The binder covers a mostly helical surface of a DUF721 domain-containing protein from a Saprospirales bacterium, where methionine, leucine, isoleucine and valine side chains lie among charged and polar ones. It is a 126-residue nanobody with binding loops CDR1, CDR2 and CDR3. All structures and outcomes here are computed predictions, with no measurements behind them.

Target sequence: MFHKKYNDRKISEVLDEFIQKNKRIQIHHELKLIQDAWKSEMGDMINGYTSKFFIKHGKLEITLTSAPLRAELSMSKPKVIKLLNEKIGYHIIKEIVLR

Starting binder: QVQLVESGGGLVQAGGSLRLSCAASGRTFSLRIMGWFRQAPGKEREIVGAIYLKIDLLYYADSVRGRVTISRDYAQNTVYLQMNSLKPEDTAVYYCAAKRSAFGFDALRPDSMDYWGQGTQVTVSS

This is the structural model for those sequences.
């Protein structure tokens, strides 16, 4: 229970590390939820063209290997956001960027 | 179950336009994909295009891309195929098909579809 003055700085450093570690864990968890929802809702054909997911601050980047699919999905972004967030059960995705 | 009824086929001159309709009835809330297939004389049934009903995601076969448009009427559970710049090689029986799937689009093969309409003839004259 007793702490030195330097222990107060160390506690602050431990809290910062804990917060950053939790952010990385949350991002990994969010990505897993997104990938599972995408796999189940989009089906085999679309998943065959999907190579990478990245998320930061609610901005989901999806890499697609088909230009026609990318063009069609670009016109459906709001509906895709709604579909994925509803399947996940949380409002994780705020916008989608197709690459 | 689901019943699909196509309409709008007929005879049209090359370069003309035609709109096909597919009315779905029954347990339509279970449908995830609706699409159009065609079968020309002596050929196998082939995909023309499809729509993922939850997000209106559209797919078109390369042979018709740029010449066809799929749209829908949510209130009437009807999907349309607008065909423009028609060519004699577009002559075929056009079929509406639908698929129940918890996983969305599949390969869009004829054998992956759960329901079929009776078909409507489209004939494009020279």
């Amino acid at each position: 229970m007793f702490h030195k003055k330097y222990n107060d700085r160390k506690i602050s450093e431990v809290l910062d590390e804990f917060i950053q570690k939790n952010k990385r864990i949350q991002i990994h968890h969010e990505l897993k939820l997104i990938q599972d929802a995408w796999k189940s809702e989009m089906g085999d054909m679309i998943n065959g063209y999907t190579s990478k997911f990245f998320i930061k601050h609610g901005k989901l980047e999806i890499t697609l290997t088909s230009a026609p699919l990318r063009a069609e999905l670009s016109m459906s972004k709001p509906k895709v956001i709604k579909l994925l967030n509803e399947k996940i059960g949380y409002h994780i995705i705020k916008e989608i960027v197709l690459r | 179950q689901v019943q699909l009824v196509e309409s709008g086929g007929g005879l049209v001159q090359a370069g003309g336009s035609l709109r096909l309709s597919c009315a779905a009835s029954g347990r339509t809330f279970s449908l995830r994909i609706m699409g159009w297939f065609r079968q020309a004389p002596g050929k196998e049934r082939e995909i023309v295009g499809a729509i993922y009903l939850k997000i209106d995601l559209l797919y078109y076969a390369d042979s018709v891309r740029g010449r066809v448009t799929i749209s829908r009427d949510y209130a009437q559970n009807t999907v349309y195929l607008q065909m423009n710049s028609l060519k004699p090689e577009d002559t075929a029986v056009y079929y509406c098909a639908a698929k129940r799937s918890a996983f969305g689009f599949d390969a869009l093969r004829p054998d992956s579809m759960d329901y079929w309409g009776q078909g409507t003839q489209v004939t494009v004259s020279s």

Numbering runs sequentially along each chain and follows no antibody scheme. At the start, binder Tyr52, Ile55 and Leu57 in CDR2 rest against the target's nonpolar side chains, and binder Asp56 forms a salt bridge with target Lys79. In CDR3, Phe103 meets target Ser40 and Leu108 meets target Met45. Every mutation is in the binder, and each design is built from and compared with the reference, the best design so far.

## Design 1

Is the variant with p.Leu58His and p.Ala102His expected to keep, gain or lose binding? It is likely to gain binding, and becomes the reference.

Leu58 in CDR2 only grazes target Glu72, whereas His58 hydrogen-bonds to it. In CDR3, Ala102 brushes target Glu41, while His102 hydrogen-bonds to the backbone of target Ser40. Histidine's polar ring plausibly suits these oxygen-bearing partners, though neither mutation is tested alone.

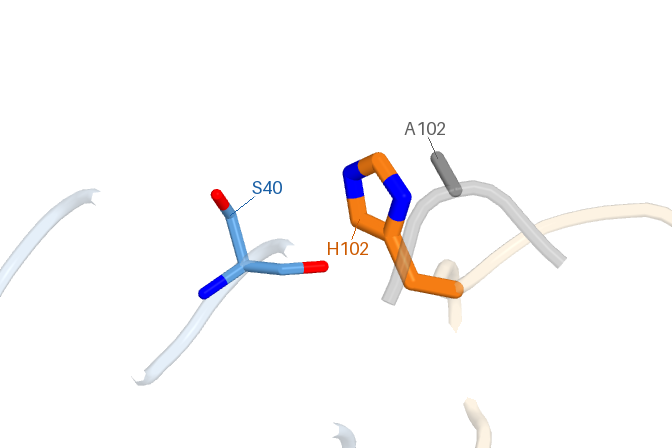
The p.Ala102His site, with the old side chain in gray, the new one in orange and target Ser40 in blue. Only one of the repeated predictions is pictured each time, with dashes for its possible hydrogen bonds; the description keeps to bonds found in a majority of the models.

## Design 2

What is the verdict on p.His102Arg with p.Gly104Leu? Strongly detrimental to predicted binding.

His102 bonds to the target's Ser40 backbone in the reference, and Gly104 has no stable contact. The variant cannot be placed reliably, so its contacts are unknown. Added bulk may disturb CDR3 in this sequence context.

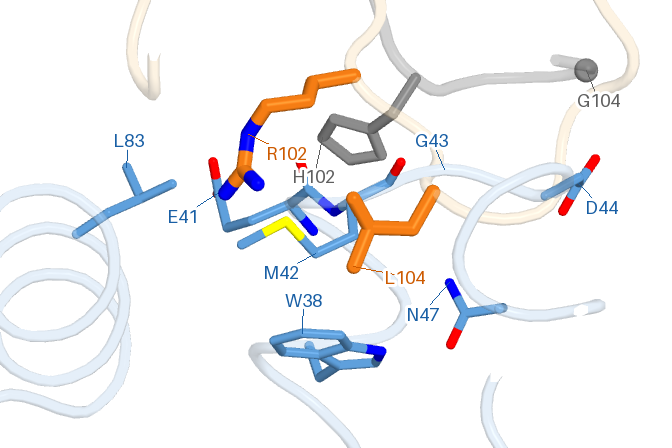
Mutations p.His102Arg and p.Gly104Leu overlaid on the reference pose, near target Glu41, Met42 and Asp44.

## Design 3

Do p.Leu57Ile and p.Tyr59Ala undermine what the reference does well? Yes, they are predicted to undermine it severely.

In CDR2, Leu57 nestles against target Ile46, Leu69, Glu72 and Leu73, and Tyr59 covers target Met45. No dependable pose emerges for the variant. Isoleucine branches differently and alanine lacks the ring, so either could spoil the packing.

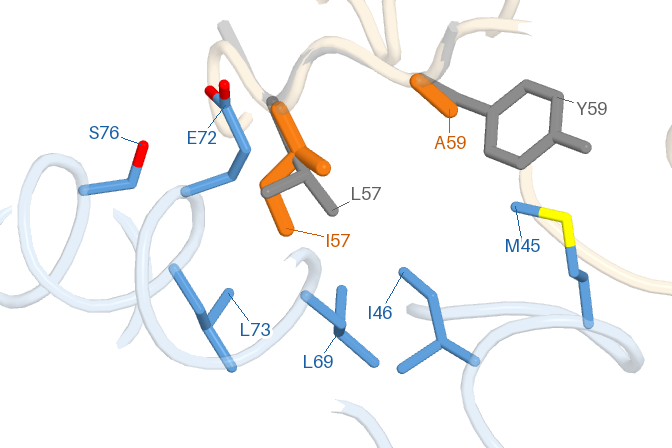
Mutations p.Leu57Ile and p.Tyr59Ala overlaid on the reference pose, near target Met45, Ile46 and Leu73.

## Design 4

After p.Tyr52Arg and p.Phe105Gln, does the binder attach better? No, it is expected to attach less well.

Tyr52 lies against target Met45 and Ile46. Arg52 instead touches target Met42 and Ile46 and hydrogen-bonds to the Glu41 and Met42 backbone, while binder Lys54 loses target Leu83. Binder position 105 skims target Asp44 before and after. The new bonds may not repay the cost of placing a charge among nonpolar groups.

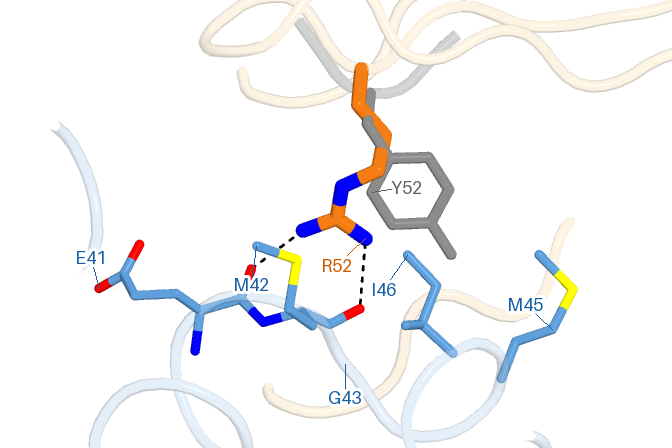
The p.Tyr52Arg site with target Glu41, Met42, Met45 and Ile46.

## Design 5

Suppose p.Tyr52Gly and p.Asp106Ala are swapped in: is that an upgrade? No, a large predicted downgrade.

Glycine leaves nothing to replace Tyr52's ring against target Met45 and Ile46, a plausible cause. However, the variant's placement is uncertain, and Asp106 in CDR3 could matter despite having no lasting contact.

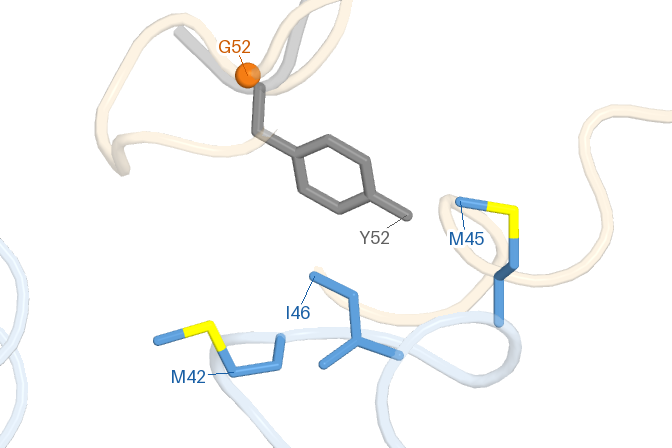
Mutation p.Tyr52Gly overlaid on the reference pose, near target Met42, Met45 and Ile46.

## Design 6

In which direction do p.Tyr52Asn and p.Asp106Gly push binding? Steeply downward, by prediction.

The new contacts cannot be trusted. Small, polar asparagine is probably a poor substitute for tyrosine on target Met45 and Ile46, and Gly106 may loosen CDR3.

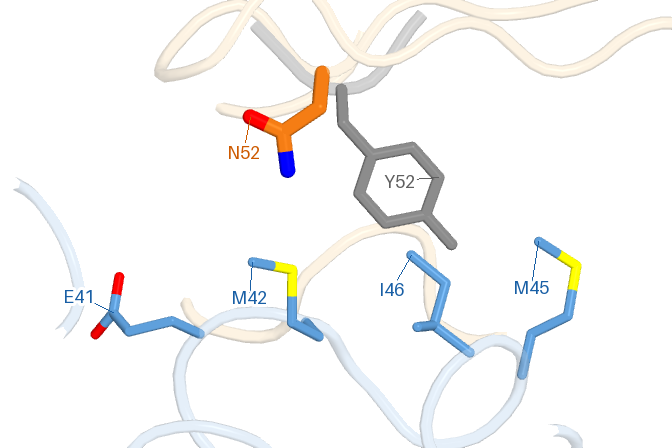
The p.Tyr52Asn site with target Glu41, Met42, Met45 and Ile46.

## Design 7

Should a variant carrying p.His58Thr, p.His102Arg and p.Met113Ile keep, gain or lose binding? It is expected to lose binding.

The histidines that bond to target Glu72 and Ser40 are both replaced, while Met113 in CDR3 has no regular target partner. Without a reliable pose, it is unclear which mutation costs most.

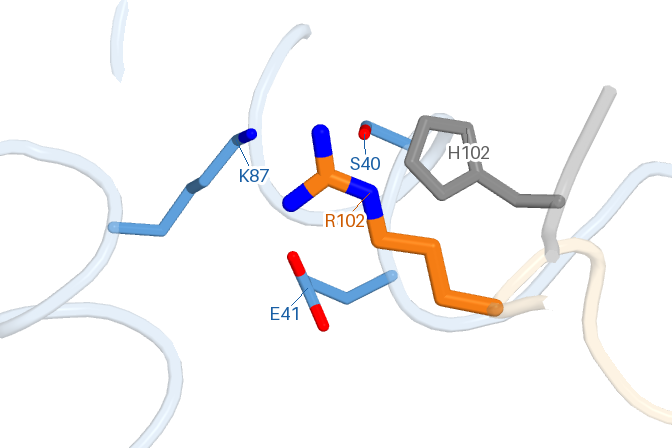
The p.His102Arg site with target Ser40, Glu41 and Lys87.

## Design 8

What is the verdict on p.Ile55Tyr, p.Tyr59Phe and p.Asp106Leu? Highly detrimental, as modelled.

Ile55 fits against target Met42, Lys79 and Val80, and its backbone hydrogen-bonds to target Ser76. Tyrosine may be too large there. The variant's position is unresolved, however, and it also drops the hydroxyl of Tyr59, which rests on target Met45, and the charge of Asp106.

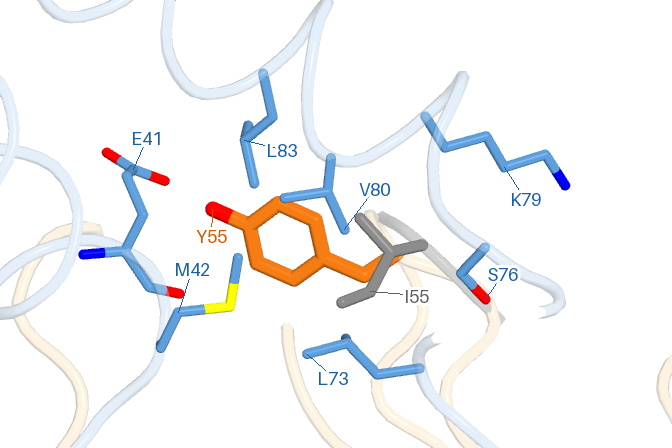
Mutation p.Ile55Tyr overlaid on the reference pose, near target Met42, Ser76, Lys79 and Val80.

## Design 9

Do p.His102Pro and p.Asp106Gly undercut the reference? Yes, they weaken its predicted binding.

Proline cannot donate a hydrogen bond to the target's Ser40 backbone as histidine can, and both proline and glycine may reshape CDR3. No trustworthy pose is available to confirm either idea.

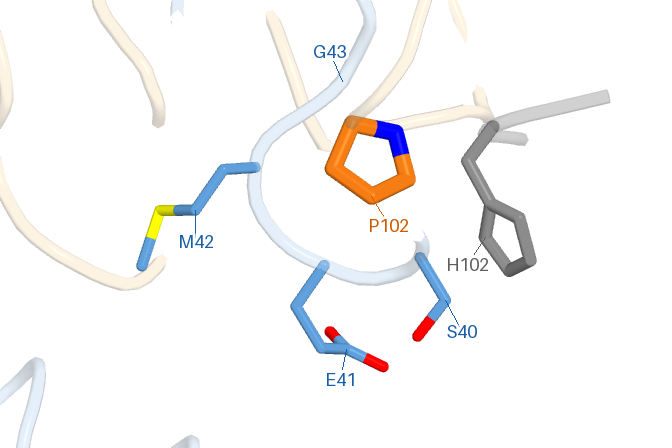
Mutation p.His102Pro overlaid on the reference pose, near target Ser40 and Glu41.

## Design 10

With p.His58Lys and p.Asp106Tyr, does the binder hold on better than before? No, it is predicted to hold far less well.

His58's bond to target Glu72 is given up. Lysine could in principle pair with that glutamate, but the variant settles into no clear pose. Asp106 has no firm contact to lose, so contacts leave the size of the drop unexplained.

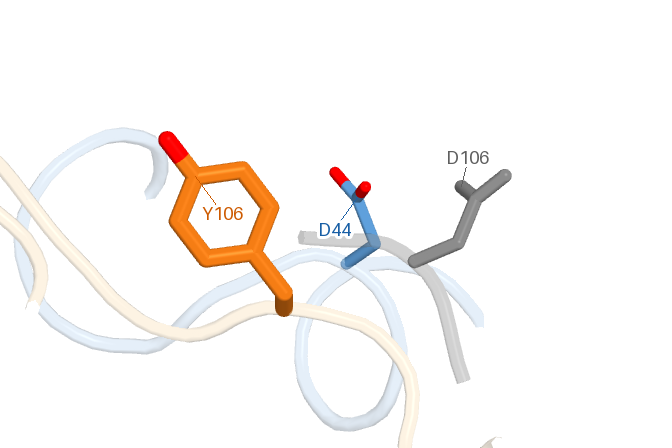
Mutation p.Asp106Tyr overlaid on the reference pose, near target Asp44.

## Design 11

Suppose p.Tyr52Met, p.His102Arg and p.Phe103Gly arrive together: is that an upgrade? Yes, a predicted upgrade, and the new reference.

Met52 rests on target Met42, where Tyr52 meets Met45 and Ile46. Arg102 trades the bond to target Ser40 for a salt bridge with Glu41, though it nears the target's like-charged Lys87. Phe103 has no stable contact in the outgoing reference, whereas Gly103 skims target Ser40 and Met42 through Asp44.

Elsewhere, binder Phe105 gains target Met45, binder His58 engages target Glu72 more fully, and binder Leu57 leaves target Ile46 and Leu69. Since Arg102 also appears in losing designs 2 and 7, removing the neighbouring ring may be what lets CDR3 accommodate it.

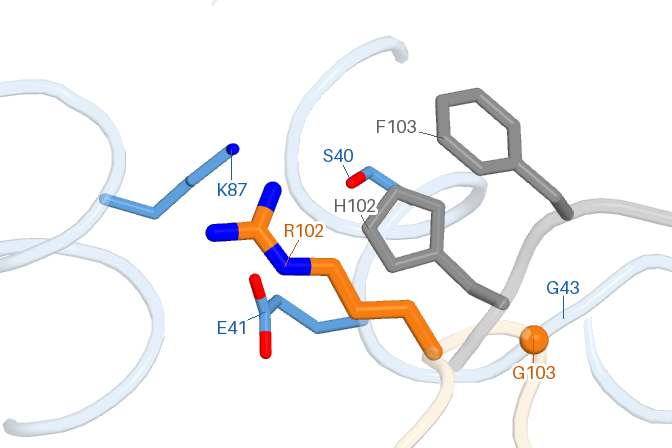
The p.His102Arg and p.Phe103Gly sites with target Ser40, Glu41, Gly43 and Lys87.

## Design 12

Which way do p.Met52Tyr and p.Leu108Ser push binding? Sharply upward in the prediction, and both pass into the reference.

The restored Tyr52 keeps methionine's contact with target Met42, adds a hydrogen bond to that residue's backbone and reaches target Ile46. Position 108 in CDR3 has no persistent contact either way, and binder His58 loses its grip on target Glu72. The contacts point to tyrosine's combined ring and hydroxyl, but serine's share cannot be separated.

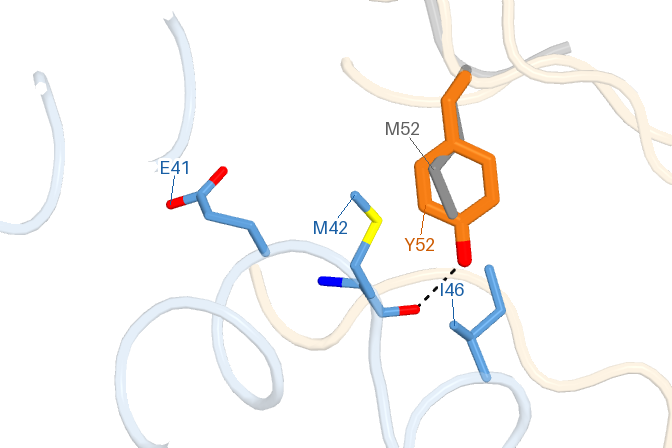
The p.Met52Tyr site with target Glu41, Met42 and Ile46.

## Design 13

Is binding expected to hold, rise or fall with p.His58Thr and p.Met113Ile? It is likely to fall a long way.

His58 now only brushes target Glu72, while Thr58 hydrogen-bonds to it, and binder Arg102 gains packing against target Glu41. Neither Met113 nor Ile113 steadily engages the target. These apparent gains do not explain the loss.

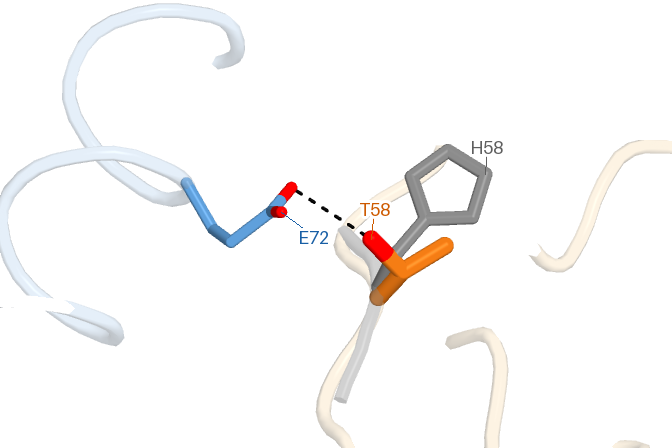
The p.His58Thr site with target Glu72.

## Design 14

What is the verdict on p.Gly104Leu with p.Asp111Ser? About neutral for computed binding, so the reference stays.

Gly104 lightly touches target Ser40 through Gly43, whereas Leu104 leans on target Lys39. Binder position 111 makes no sustained contact in either form. This version of CDR3 seems to have room for leucine, without clear benefit.

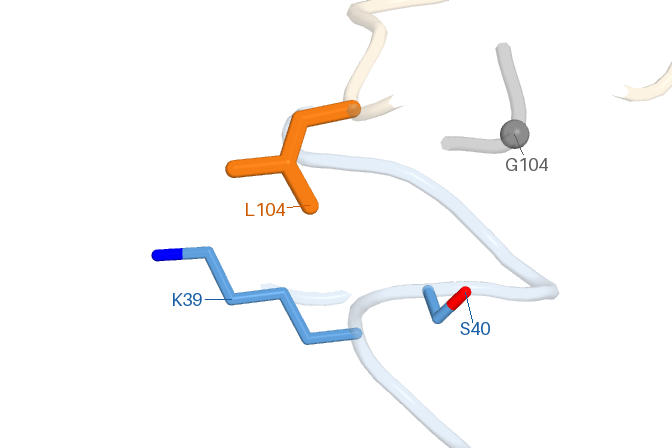
The p.Gly104Leu site with target Lys39 and Ser40, the old binder overlaid on the new pose.

## Design 15

Do p.Tyr52His, p.Gly103Lys and p.Phe105Trp undermine the reference's strengths? Yes, badly, according to the prediction.

His52 bonds to the target's Glu41 backbone but lacks tyrosine's packing on Met42 and Ile46. Lys103 loses glycine's light contacts. Trp105 exchanges target Met45 for Met42 and Gly43, adding a backbone-to-backbone bond with Asp44.

Binder Leu57 regains target Leu69 and binder His58 bonds to target Glu72 again, while framework Arg65 leaves target Pro68. The lost nonpolar packing may outweigh the added bonds.

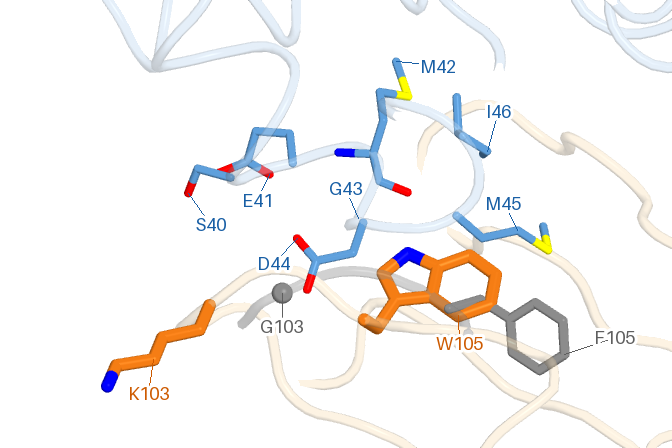
The p.Phe105Trp and p.Gly103Lys sites with target Ser40 through Ile46.

## Design 16

After p.Ile55Tyr, p.Gly104Tyr and p.Asp106Ser, does the binder attach better? No, its modelled attachment is far poorer.

Ile55 sits among target Met42, Lys79, Val80 and Leu83, whereas binder Gly104 and Asp106 make only glancing contacts. The variant has no convincing pose. As in design 8, crowding by Tyr55 is plausible but not isolated.

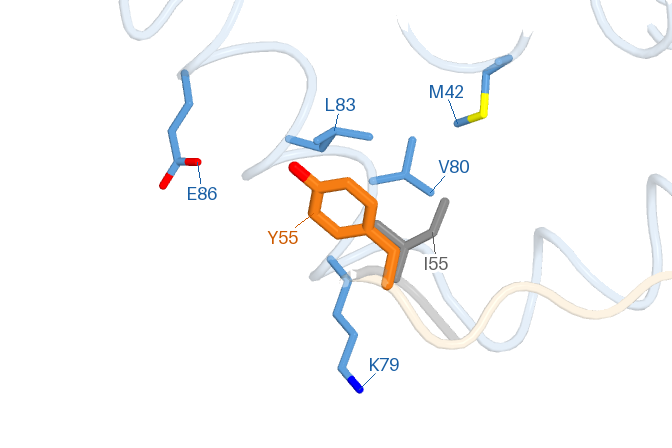
Mutation p.Ile55Tyr overlaid on the reference pose, near target Met42, Lys79, Val80 and Leu83.

## What the predictions favor

The best overall is design 12, predicted to bind far better than the start. It carries p.Leu58His, p.Ala102Arg, p.Phe103Gly and p.Leu108Ser.

Final binder: QVQLVESGGGLVQAGGSLRLSCAASGRTFSLRIMGWFRQAPGKEREIVGAIYLKIDLHYYADSVRGRVTISRDYAQNTVYLQMNSLKPEDTAVYYCAAKRSRGGFDASRPDSMDYWGQGTQVTVSS

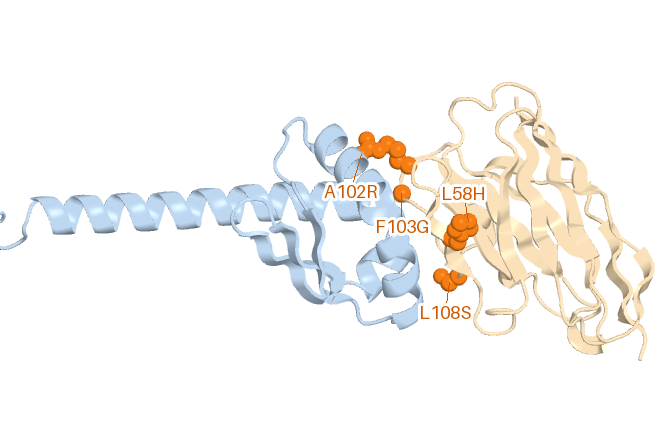
The final complex, with the target in pale blue, the binder in pale orange and side chains that differ from the start as orange spheres.

The predictions favor an interface carried by closely fitted CDR2 side chains. Tyr52 offers a ring to target Met42 and Ile46, plus a hydrogen bond to the Met42 backbone. Aliphatic Ile55 fits target Met42, Lys79, Val80 and Leu83, and Leu57 lies on target Glu72 and Leu73. The aromatic rings of binder Tyr59 and, from CDR3, Phe105 cover target Met45. Salt bridges join binder Asp56 to target Lys79 and binder Arg32 to target Glu41, though neither is tested by mutation.

In CDR3, Arg102 is favored only alongside the tiny Gly103, and it remains close to the positive charge of target Lys87. Binder His58 and Asp106 are worth keeping despite their faint final contacts, since every design replacing them fares worse, always with other mutations present.

The predictions argue against small or charged residues at binder position 52, a bulky ring at 55, altering 57 and 59 together, and giving up nonpolar packing merely to add hydrogen bonds.